Nanobody design against a bacterial glutathione S-transferase domain-containing protein

The target, a glutathione S-transferase domain-containing protein: MILYDANAPGPNPTTVRLFAHERGGLEFDVVTIDLVGLENRKRRYLTDVNARGEVPALRLDDGSVVTEITAICGYFDEVAQGGRPLFGETPQERAVIHMWTRRAYLEAVLPFVNYWRGGEAAENAYRGHRILQPEARRSNRLLAERGLNQFDEDLAGGTYLAGREATMADILLYAFMATVIEGEGINWLNVPQRPNVAAWYKRMAAREASKKMLASLPAHFQN

The starting nanobody, numbered sequentially rather than by an antibody scheme: QVQLQESGGGLVQAGDSLRLSCTTSGSISSLFIMGWFRQAPGEEREFGASISNTGIKYYADSVKGRFTISRDNAKNTVYLQMNSLKAEDTAVYYCAALNDFFGSPTKGSIYWGQGTQVTVSS

Structure prediction before any mutation:
């Protein structure tokens, strides 16, 4: 299988890189897509890999292509040899981890993305490619902040979103916070009001996989 | 609006060093990646190096270990230190800035400089 990775530390490629480093038991080839040179928008990529022009993407051994970072990570979790599954081992664990992964996406990640894409810089970047919602920019910021407030309560007395071990839910939320949420000049951690999120963030940052997540993967990845 | 201006190109001999600079006009957001590309005659523009607003660096294999990218946000400047230059490094070098990290940039996400010529004679 072939992962189409990026030459940039964007949150979507970073989520898949962090998952790959965390999971263990994975082996695959990597094609690094030049996002700054817009290789993702060239006919070759659009026709042969992903008509939506998005990175990352995963080409399976049968030639089919899977997009969406959670779907890519889900496939990695199924095919990995050894290590600990990050989507859960039992039906109960899978249900709980799926719930937390959807909460992380719906309650924080997506509202933040829509907040950013409601700004003037995004209008220039996406003119003709995406319908933007500048009128909802403030609402999306408030939704993302409310999501983080709820996660602060949920993490009280705990270690990670779904329990004692890091899972796909923690990987998703951390990769976005480390690459975009903290970088936007918004106090997303808000340490006086979100001490449990701040402690969780520090725990995620200390993990060995987190120290590797911003670099592009090598042309042949094996762990 | 962001505008980029390269400087520091020129003619050097193989084995020499050269430092390129790229100064930006306008505010650089926390999401901008700055990078250097190069284009040899008759070839497509090729990625060289990039650096995030927080200093995370990426290099093409062809320049790794020889080139160093750095960034001075106070001066709105990105640098490319090129050591152990080879004839195959001869190209027009372009500074670039990318303002989209979500894995789907467009033409409007990227600002390009005008380019500076680097020529390495054997």
């Amino acid at each position: 299988m072939i992962l189409y990775d990026a030459n940039a530390p964007g949150p979507n490629p970073t989520t898949v890189r962090l998952f790959a480093h965390e999971r263990g038991g994975l082996e695959f080839d990597v094609v690094t897509i030049d996002l700054v040179g817009l290789e993702n928008r060239k006919r070759r990529y659009l026709t042969d890999v992903n008509a939506r022009g998005e990175v990352p993407a995963l080409r399976l051994d049968d030639g089919s292509v899977v997009t969406e970072i959670t779907a890519i990570c889900g496939y990695f979790d199924e095919v990995a040899q050894g290590g600990r599954p990050l989507f859960g081992e039992t039906p109960q664990e899978r249900a709980v981890i799926h719930m937390w992964t959807r909460r992380a996406y719906l309650e924080a990640v997506l509202p933040f993305v829509n907040y950013w894409r409601g700004g003037e810089a995004a209008e220039n970047a996406y003119r003709g490619h995406r319908i933007l919602q500048p009128e909802a920019r403030r609402s999306n910021r408030l939704l993302a902040e409310r999501g983080l407030n709820q996660f602060d309560e949920d993490l009280a007395g705990g270690t990670y979103l779904a329990g004692r071990e890091a899972t796909m839910a923690d990987i998703l939320l951390y990769a976005f916070m480390a690459t975009v949420i903290e970088g936007e000049g918004i106090n997303w951690l808000n340490v006086p009001q979100r001490p449990n999120v701040a402690a969780w963030y520090k725990r995620m940052a200390a993990r060995e996989a987190s120290k590797k997540m911003l670099a592009s993967l090598p042309a042949h990845f094996q762990n | 609006q962001v505008q980029l201006q390269e400087s520091g190109g020129g003619l050097v001999q193989a084995g020499d060093s050269l430092r390129l600079s790229c100064t930006t006009s306008g505010s650089i957001s926390s999401l901008f990646i700055m990078g250097w590309f190069r284009q040899a005659p008759g070839e497509e523009r090729e990625f060289g190096a990039s650096i995030s607003n927080t200093g995370i660096k990426y290099y093409a294999d062809s320049v790794k270990g020889r080139f160093t990218i750095s960034r001075d946000n106070a001066k709105n400047t990105v640098y490319l230190q090129m050591n152990s230059l080879k004839a195959e490094d001869t190209a027009v070098y372009y500074c670039a800035a990318l303002n989209d990290f979500f894995g789907s940039p467009t033409k409007g996400s990227i600002y390009w400089g005008q380019g500076t010529q680097v020529t390495v004679s054997s």

All structures and effects on binding described here are computed, not measured.

Round 1 applies L98V+P105Q to the starting nanobody. In CDR3, Leu98 rests on the target's Val36, while Pro105 lies against the target's Leu35, Leu38 and Asn40 and hydrogen-bonds through its backbone to Asn40 and Arg41. The pair is expected to hurt, and the variant has no reliable pose. Valine may fall short of Val36, or glutamine may loosen a turn that proline holds in shape.

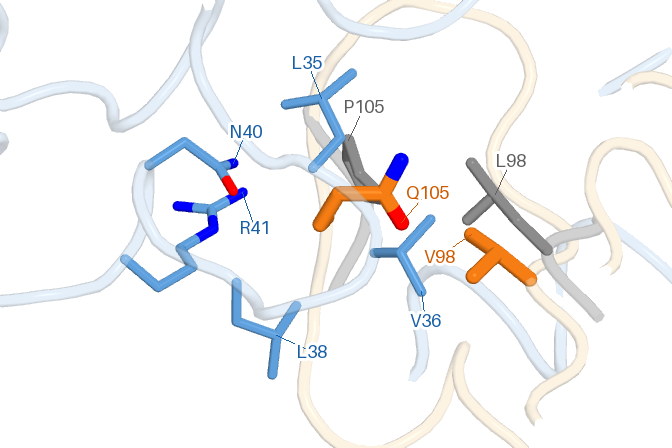
L98V+P105Q near the target's Leu35, Val36, Leu38, Asn40 and Arg41, with old side chains gray, new ones orange and target residues blue. Each close-up shows one of several predicted models, with close polar atoms joined by dashes; some don't hold up in repeat predictions, and the text doesn't count them.

Round 2 tries L31Q+Y58G. CDR1's Leu31 touches the target's Trp116, and CDR2's Tyr58 covers its Asn7, Ala8 and Ser216. These swaps are expected to hurt badly. No trustworthy complex emerges, but making a leucine polar and deleting an aromatic ring probably gives up buried surface at both sites.

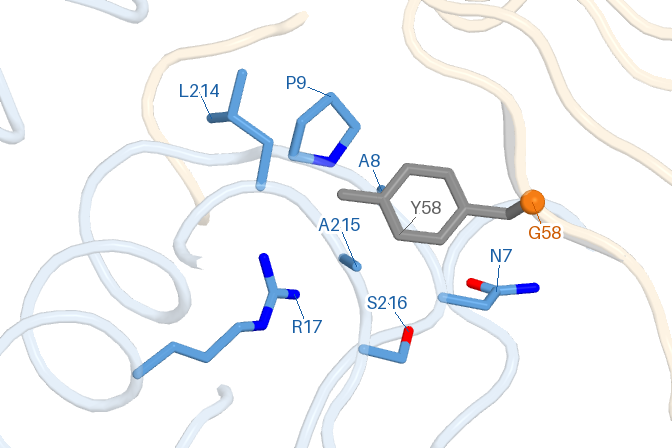
Y58G, overlaid on the earlier pose, near the target's Asn7, Ala8, Pro9 and Ser216.

Round 3, L31P+S109F, again replaces the leucine on the target's Trp116, along with a CDR3 serine that only grazes the target's Ala125. It is expected to hurt binding, and the nanobody's placement is uncertain. Proline could distort CDR1, or phenylalanine could be too bulky for its site.

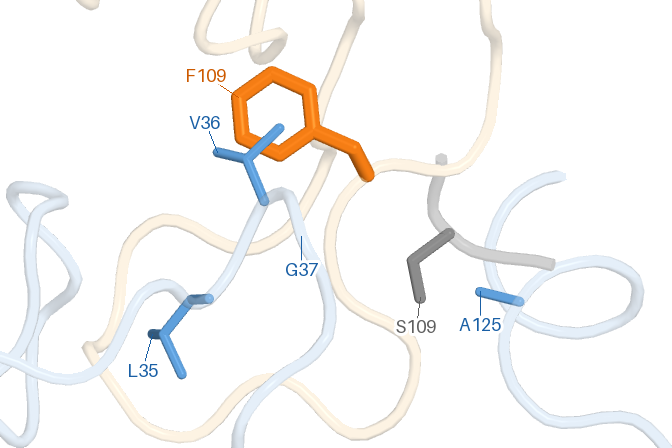
S109F, overlaid on the earlier pose, near the target's Leu35, Val36, Gly37 and Ala125.

Round 4 makes I56L+T106S. Ile56 in CDR2 meets the target's Leu214, and Thr106 in CDR3 sits against the target's His129 and hydrogen-bonds to the backbone of Ala125. Conservative as they are, the swaps are expected to hurt. There is no dependable pose to show why, though both remove a beta-branched side chain that may steady its loop.

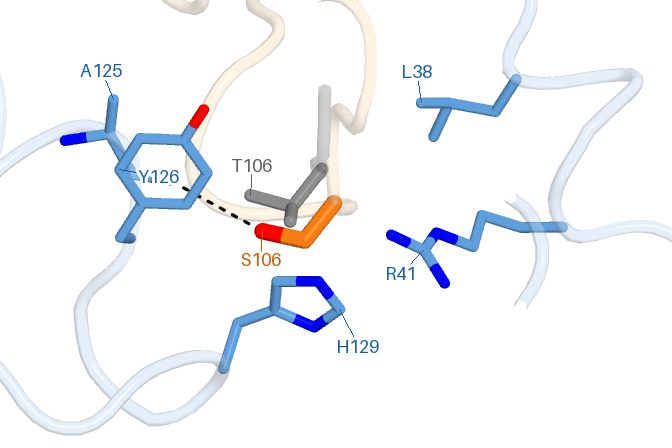
T106S beside the target's Ala125, Tyr126 and His129.

In round 5, N99W+G103H, both swaps fall in CDR3. Asn99 brushes the target's Trp116, Ala121 and Ala125, and Gly103 makes a backbone-to-backbone hydrogen bond with its Val55. The larger residues are expected to hurt. The model cannot settle on a binding mode, perhaps because there is too little room for one or both rings.

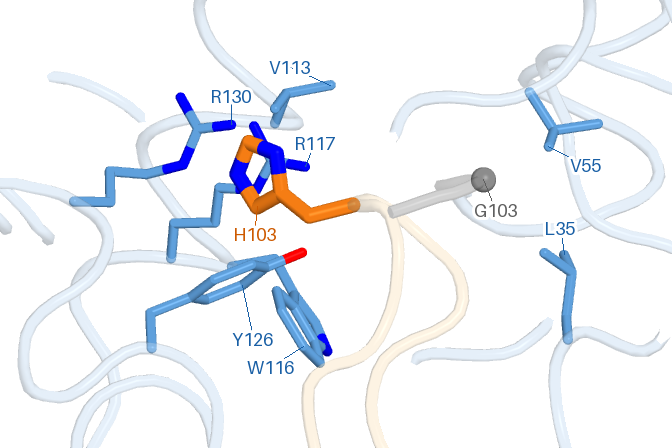
G103H, overlaid on the earlier pose, near the target's Leu35, Val55 and Trp116.

Round 6 tests F101M+S109V in CDR3, where Phe101 leans on the target's Gly10 and Ser109 skims its Ala125. This combination is expected to hurt a great deal and yields no convincing pose. Methionine may be too flexible to replace a ring, or position 109 may need a small polar residue.

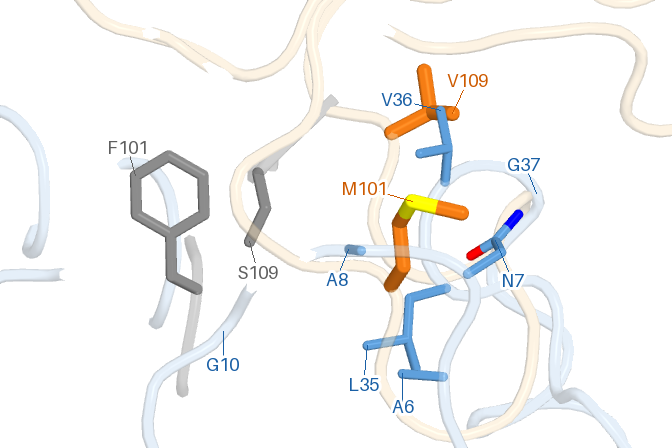
F101M+S109V, overlaid on the earlier pose, near the target's Ala8, Gly10, Leu35 and Val36.

Round 7 introduces I33L+T54L. Ile33 in CDR1 contacts the target's Ala8 and Pro9, whereas Thr54 in CDR2 has no steady partner. The pair is expected to help and replaces the starting design as the running best. Leu33 keeps Ala8 and trades Pro9 for Val36, while Leu54 settles against the target's Pro9, Glu182, Gly183 and Leu214. The binder's Phe32 also reaches Ala8, and its Phe101 reaches Gly183. Covering a largely nonpolar patch with Leu54 is a plausible source of the gain, although neither swap is tested alone.

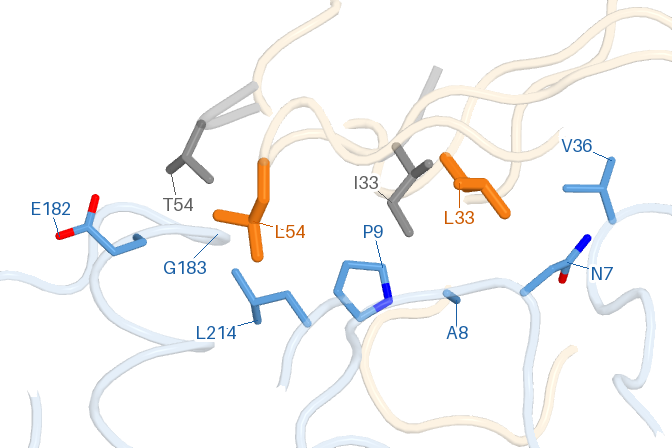
I33L+T54L among the target's Ala8, Pro9, Val36, Glu182, Gly183 and Leu214.

Round 8 adds D100E+G108S, both in CDR3. Asp100 touches and hydrogen-bonds to the target's Tyr126, and Gly108 lies lightly by its Asn124 and Ala125. These swaps are expected to help, so the running best takes both. Glu100 keeps the Tyr126 contact and bond and also rests on Ala125; Ser108 remains peripheral, now brushing the target's Arg127 too. The longer acid may fit this surface better, and serine may make the loop less floppy.

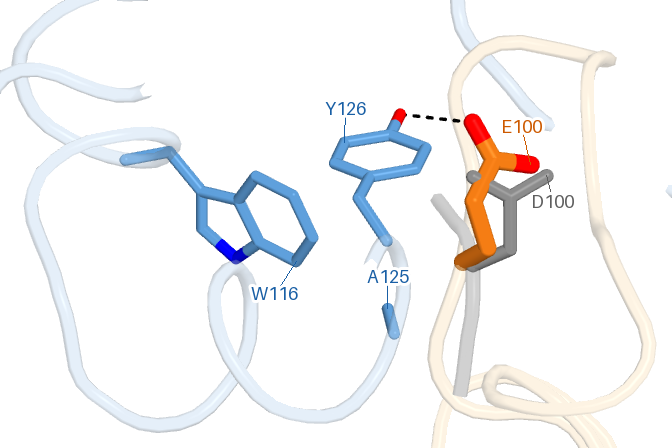
D100E beside the target's Trp116, Ala125 and Tyr126.

Round 9 is Y58F+T106I. Tyr58 now lies over the target's Asn7, Ala8 and Pro9 and hydrogen-bonds to the backbone of Leu214, while Thr106 retains its His129 contact and Ala125 bond. Compared with the running best, the change is expected to hurt. Phe58 keeps the ring contacts, and Ile106 meets the target's Arg41, Tyr126 and His129, but both hydrogen bonds go with the hydroxyls. The binder's Ser108 picks up a bond to the Ala125 backbone and its Phe102 touches the target's Phe112, apparently without making up the loss.

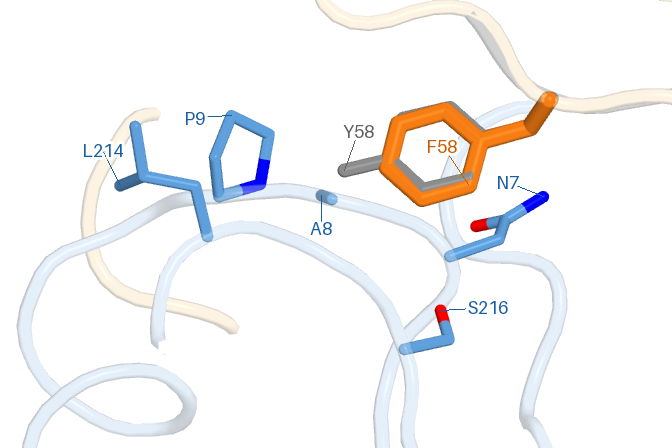
Y58F beside the target's Asn7, Ala8, Pro9, Leu214 and Ser216.

Round 10, T106G+I110L, alters that same threonine and CDR3's Ile110, which sits on the target's Val36 and Leu38. It is expected to hurt severely, leaving the pose unresolved. Glycine offers no side chain to His129 or Ala125, and leucine's different branching may suit the nonpolar patch less well.

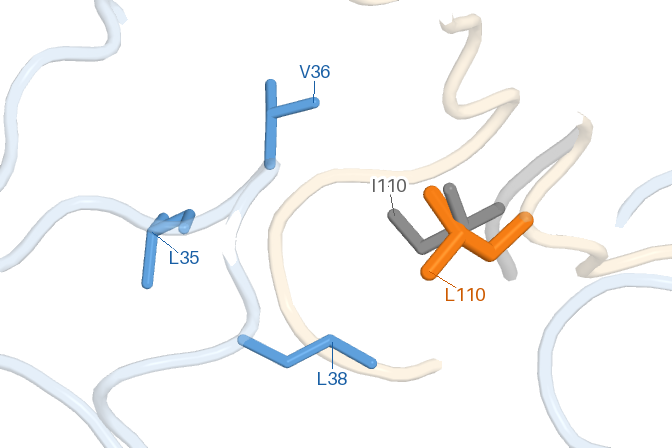
I110L, overlaid on the earlier pose, near the target's Leu35, Val36 and Leu38.

Round 11 brings F101P+G103S. In the running best, Phe101 contacts the target's Pro11, Val180 and Glu184, and Gly103 holds the backbone bond to its Val55. The swaps are expected to help and are carried forward. Pro101 lies against the target's Trp116 and Glu184, while Ser103 preserves the bond and adds side-on contact with Pro13 and Val55. The binder's Phe102 loses touch with the target's Phe176. Proline probably stiffens the loop, and serine may fill a space too tight for histidine, but their contributions cannot be separated.

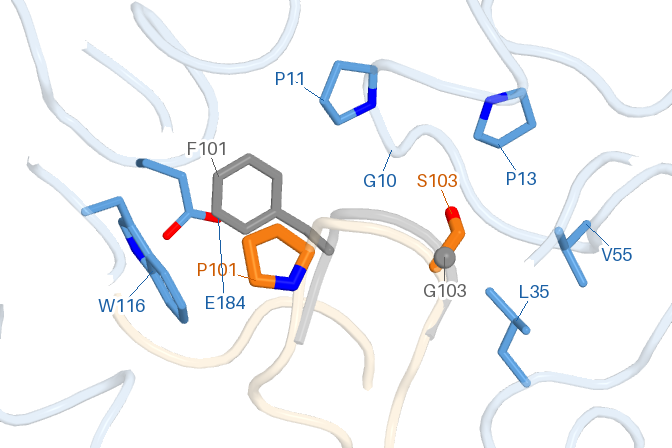
F101P+G103S among the target's Pro11, Pro13, Val55, Trp116 and Glu184.

Round 12 tries F32V+P101K. Phe32 in CDR1 spans the target's Ala8, Pro9 and Gly10, and Pro101 rests on its Trp116 and Glu184. The result is expected to hurt heavily, with no credible pose. Valine likely covers less of the target's loop, and any attraction between lysine and Glu184 may not repay the loss of proline's rigidity.

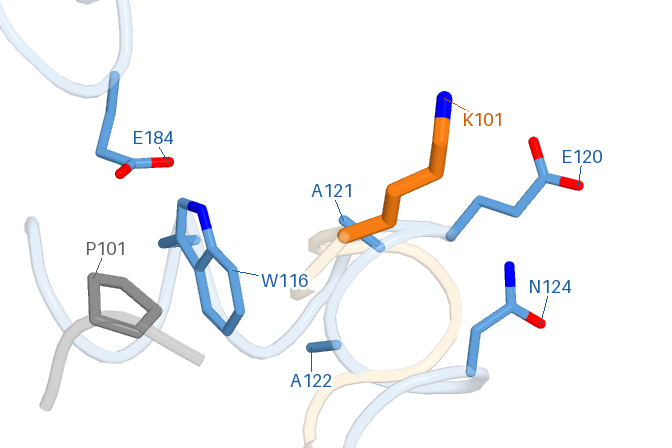
P101K, overlaid on the earlier pose, near the target's Trp116, Glu120 and Glu184.

Round 13 pairs S50T+E100H. Ser50 in CDR2 just reaches the target's Asn7, and Glu100 lies on its Ala125 and Tyr126, hydrogen-bonding to the latter. Together they are expected to hurt sharply. Thr50 only grazes Asn7 and Val36, and His100 keeps glutamate's neighbors but loses the bond. The binder's Phe32 also leaves Ala8, Ser108 leaves Arg127, and Ser109 loses a backbone bond to Ala125. A new salt bridge from the binder's Glu44 to the target's Lys42 does not compensate. The losses suggest that an acid at 100 helps seat CDR3, though Thr50 may share the blame.

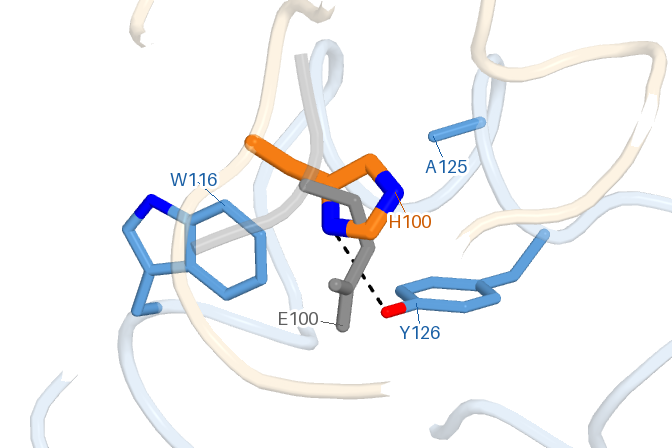
E100H beside the target's Trp116, Ala125 and Tyr126.

Round 14 makes F32I+L98R, replacing the ring over the target's Ala8, Pro9 and Gly10 and the leucine on its Val36. This is expected to hurt greatly, and no pose can be trusted. Isoleucine may be a poor substitute for a flat ring, and arginine would bring a charge to a nonpolar contact.

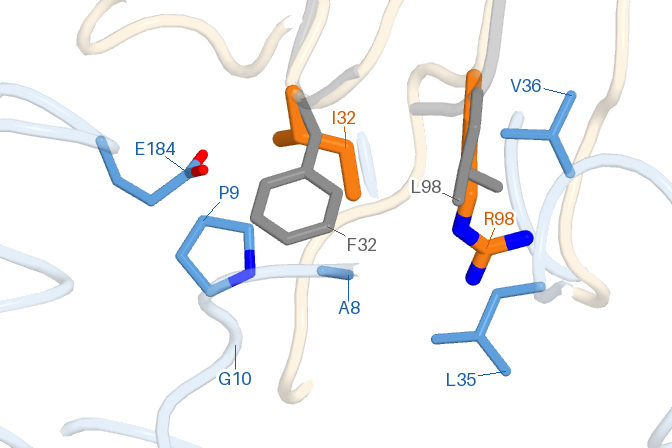
F32I+L98R, overlaid on the earlier pose, near the target's Ala8, Pro9, Gly10 and Val36.

Round 15 tests Y58W+T106I. Tyr58 covers the target's Asn7, Ala8, Pro9 and Ser216 and bonds to the Leu214 backbone; Thr106 still engages its His129 and Ala125. The pair is expected to make little difference, and the running best stands. Trp58 keeps the Asn7-to-Pro9 contacts and hydrogen-bonds to Ser216. Ile106 again meets Arg41, Tyr126 and His129, with the binder's Ser108 bonding to the Ala125 backbone. Comparison with round 9 suggests that position 58 prefers a ring that can donate a hydrogen bond, although the two rounds start from different designs.

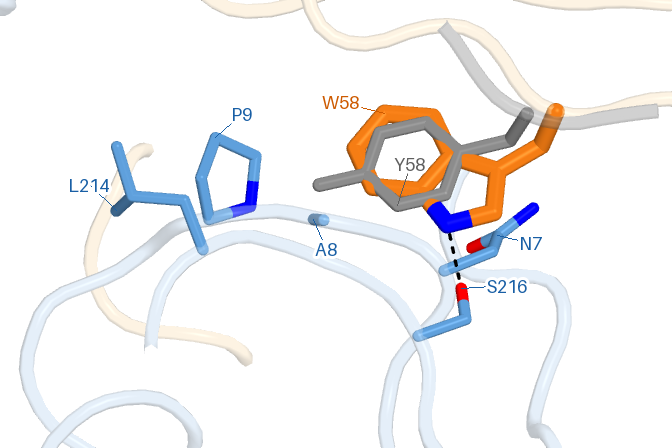
Y58W beside the target's Asn7, Ala8, Pro9, Leu214 and Ser216.

The best design overall comes from round 11 and carries I33L+T54L+D100E+F101P+G103S+G108S. It has a confidently modelled interface and is predicted to bind far better than the starting nanobody.

Its sequence: QVQLQESGGGLVQAGDSLRLSCTTSGSISSLFLMGWFRQAPGEEREFGASISNLGIKYYADSVKGRFTISRDNAKNTVYLQMNSLKAEDTAVYYCAALNEPFSSPTKSSIYWGQGTQVTVSS

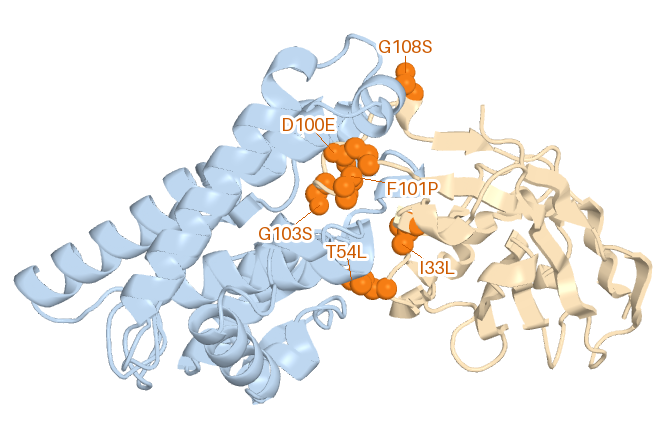
The whole final complex, with the target pale blue, the binder pale orange and side chains that differ from the start as orange spheres.

The predictions favor a binder that covers the target's Asn7-to-Gly10 loop with aromatic rings: Phe32, and tyrosine or possibly tryptophan at 58. Beside them, the binder's Leu54 and Ile56 supply nonpolar contact with the target's Leu214. The target's Val36 and its neighbors likewise suit hydrophobic side chains, provided by Leu33, the framework's Phe37, Leu98 and Ile110.

In CDR3, the favored pattern is glutamate at 100 for the target's Tyr126, proline at 101 against Trp116, and Phe102, which is never varied, on Pro11, Val113 and Trp116. A small serine at 103 bonds to the target's Val55, Pro105 anchors the loop at Asn40 and Arg41, and Thr106, Ser108 and Ser109 hold the stretch from Ala125 to His129.

The predictions argue against small aliphatic residues at 32, stripping position 58 of its ring or hydrogen-bond donor, a charge at 98, histidine at 100, long flexible chains at 101, shrinking Thr106, and bulky or nonpolar replacements at 99, 103 or 109. Because every round changes two residues, each of these preferences is inferred from a pair of swaps.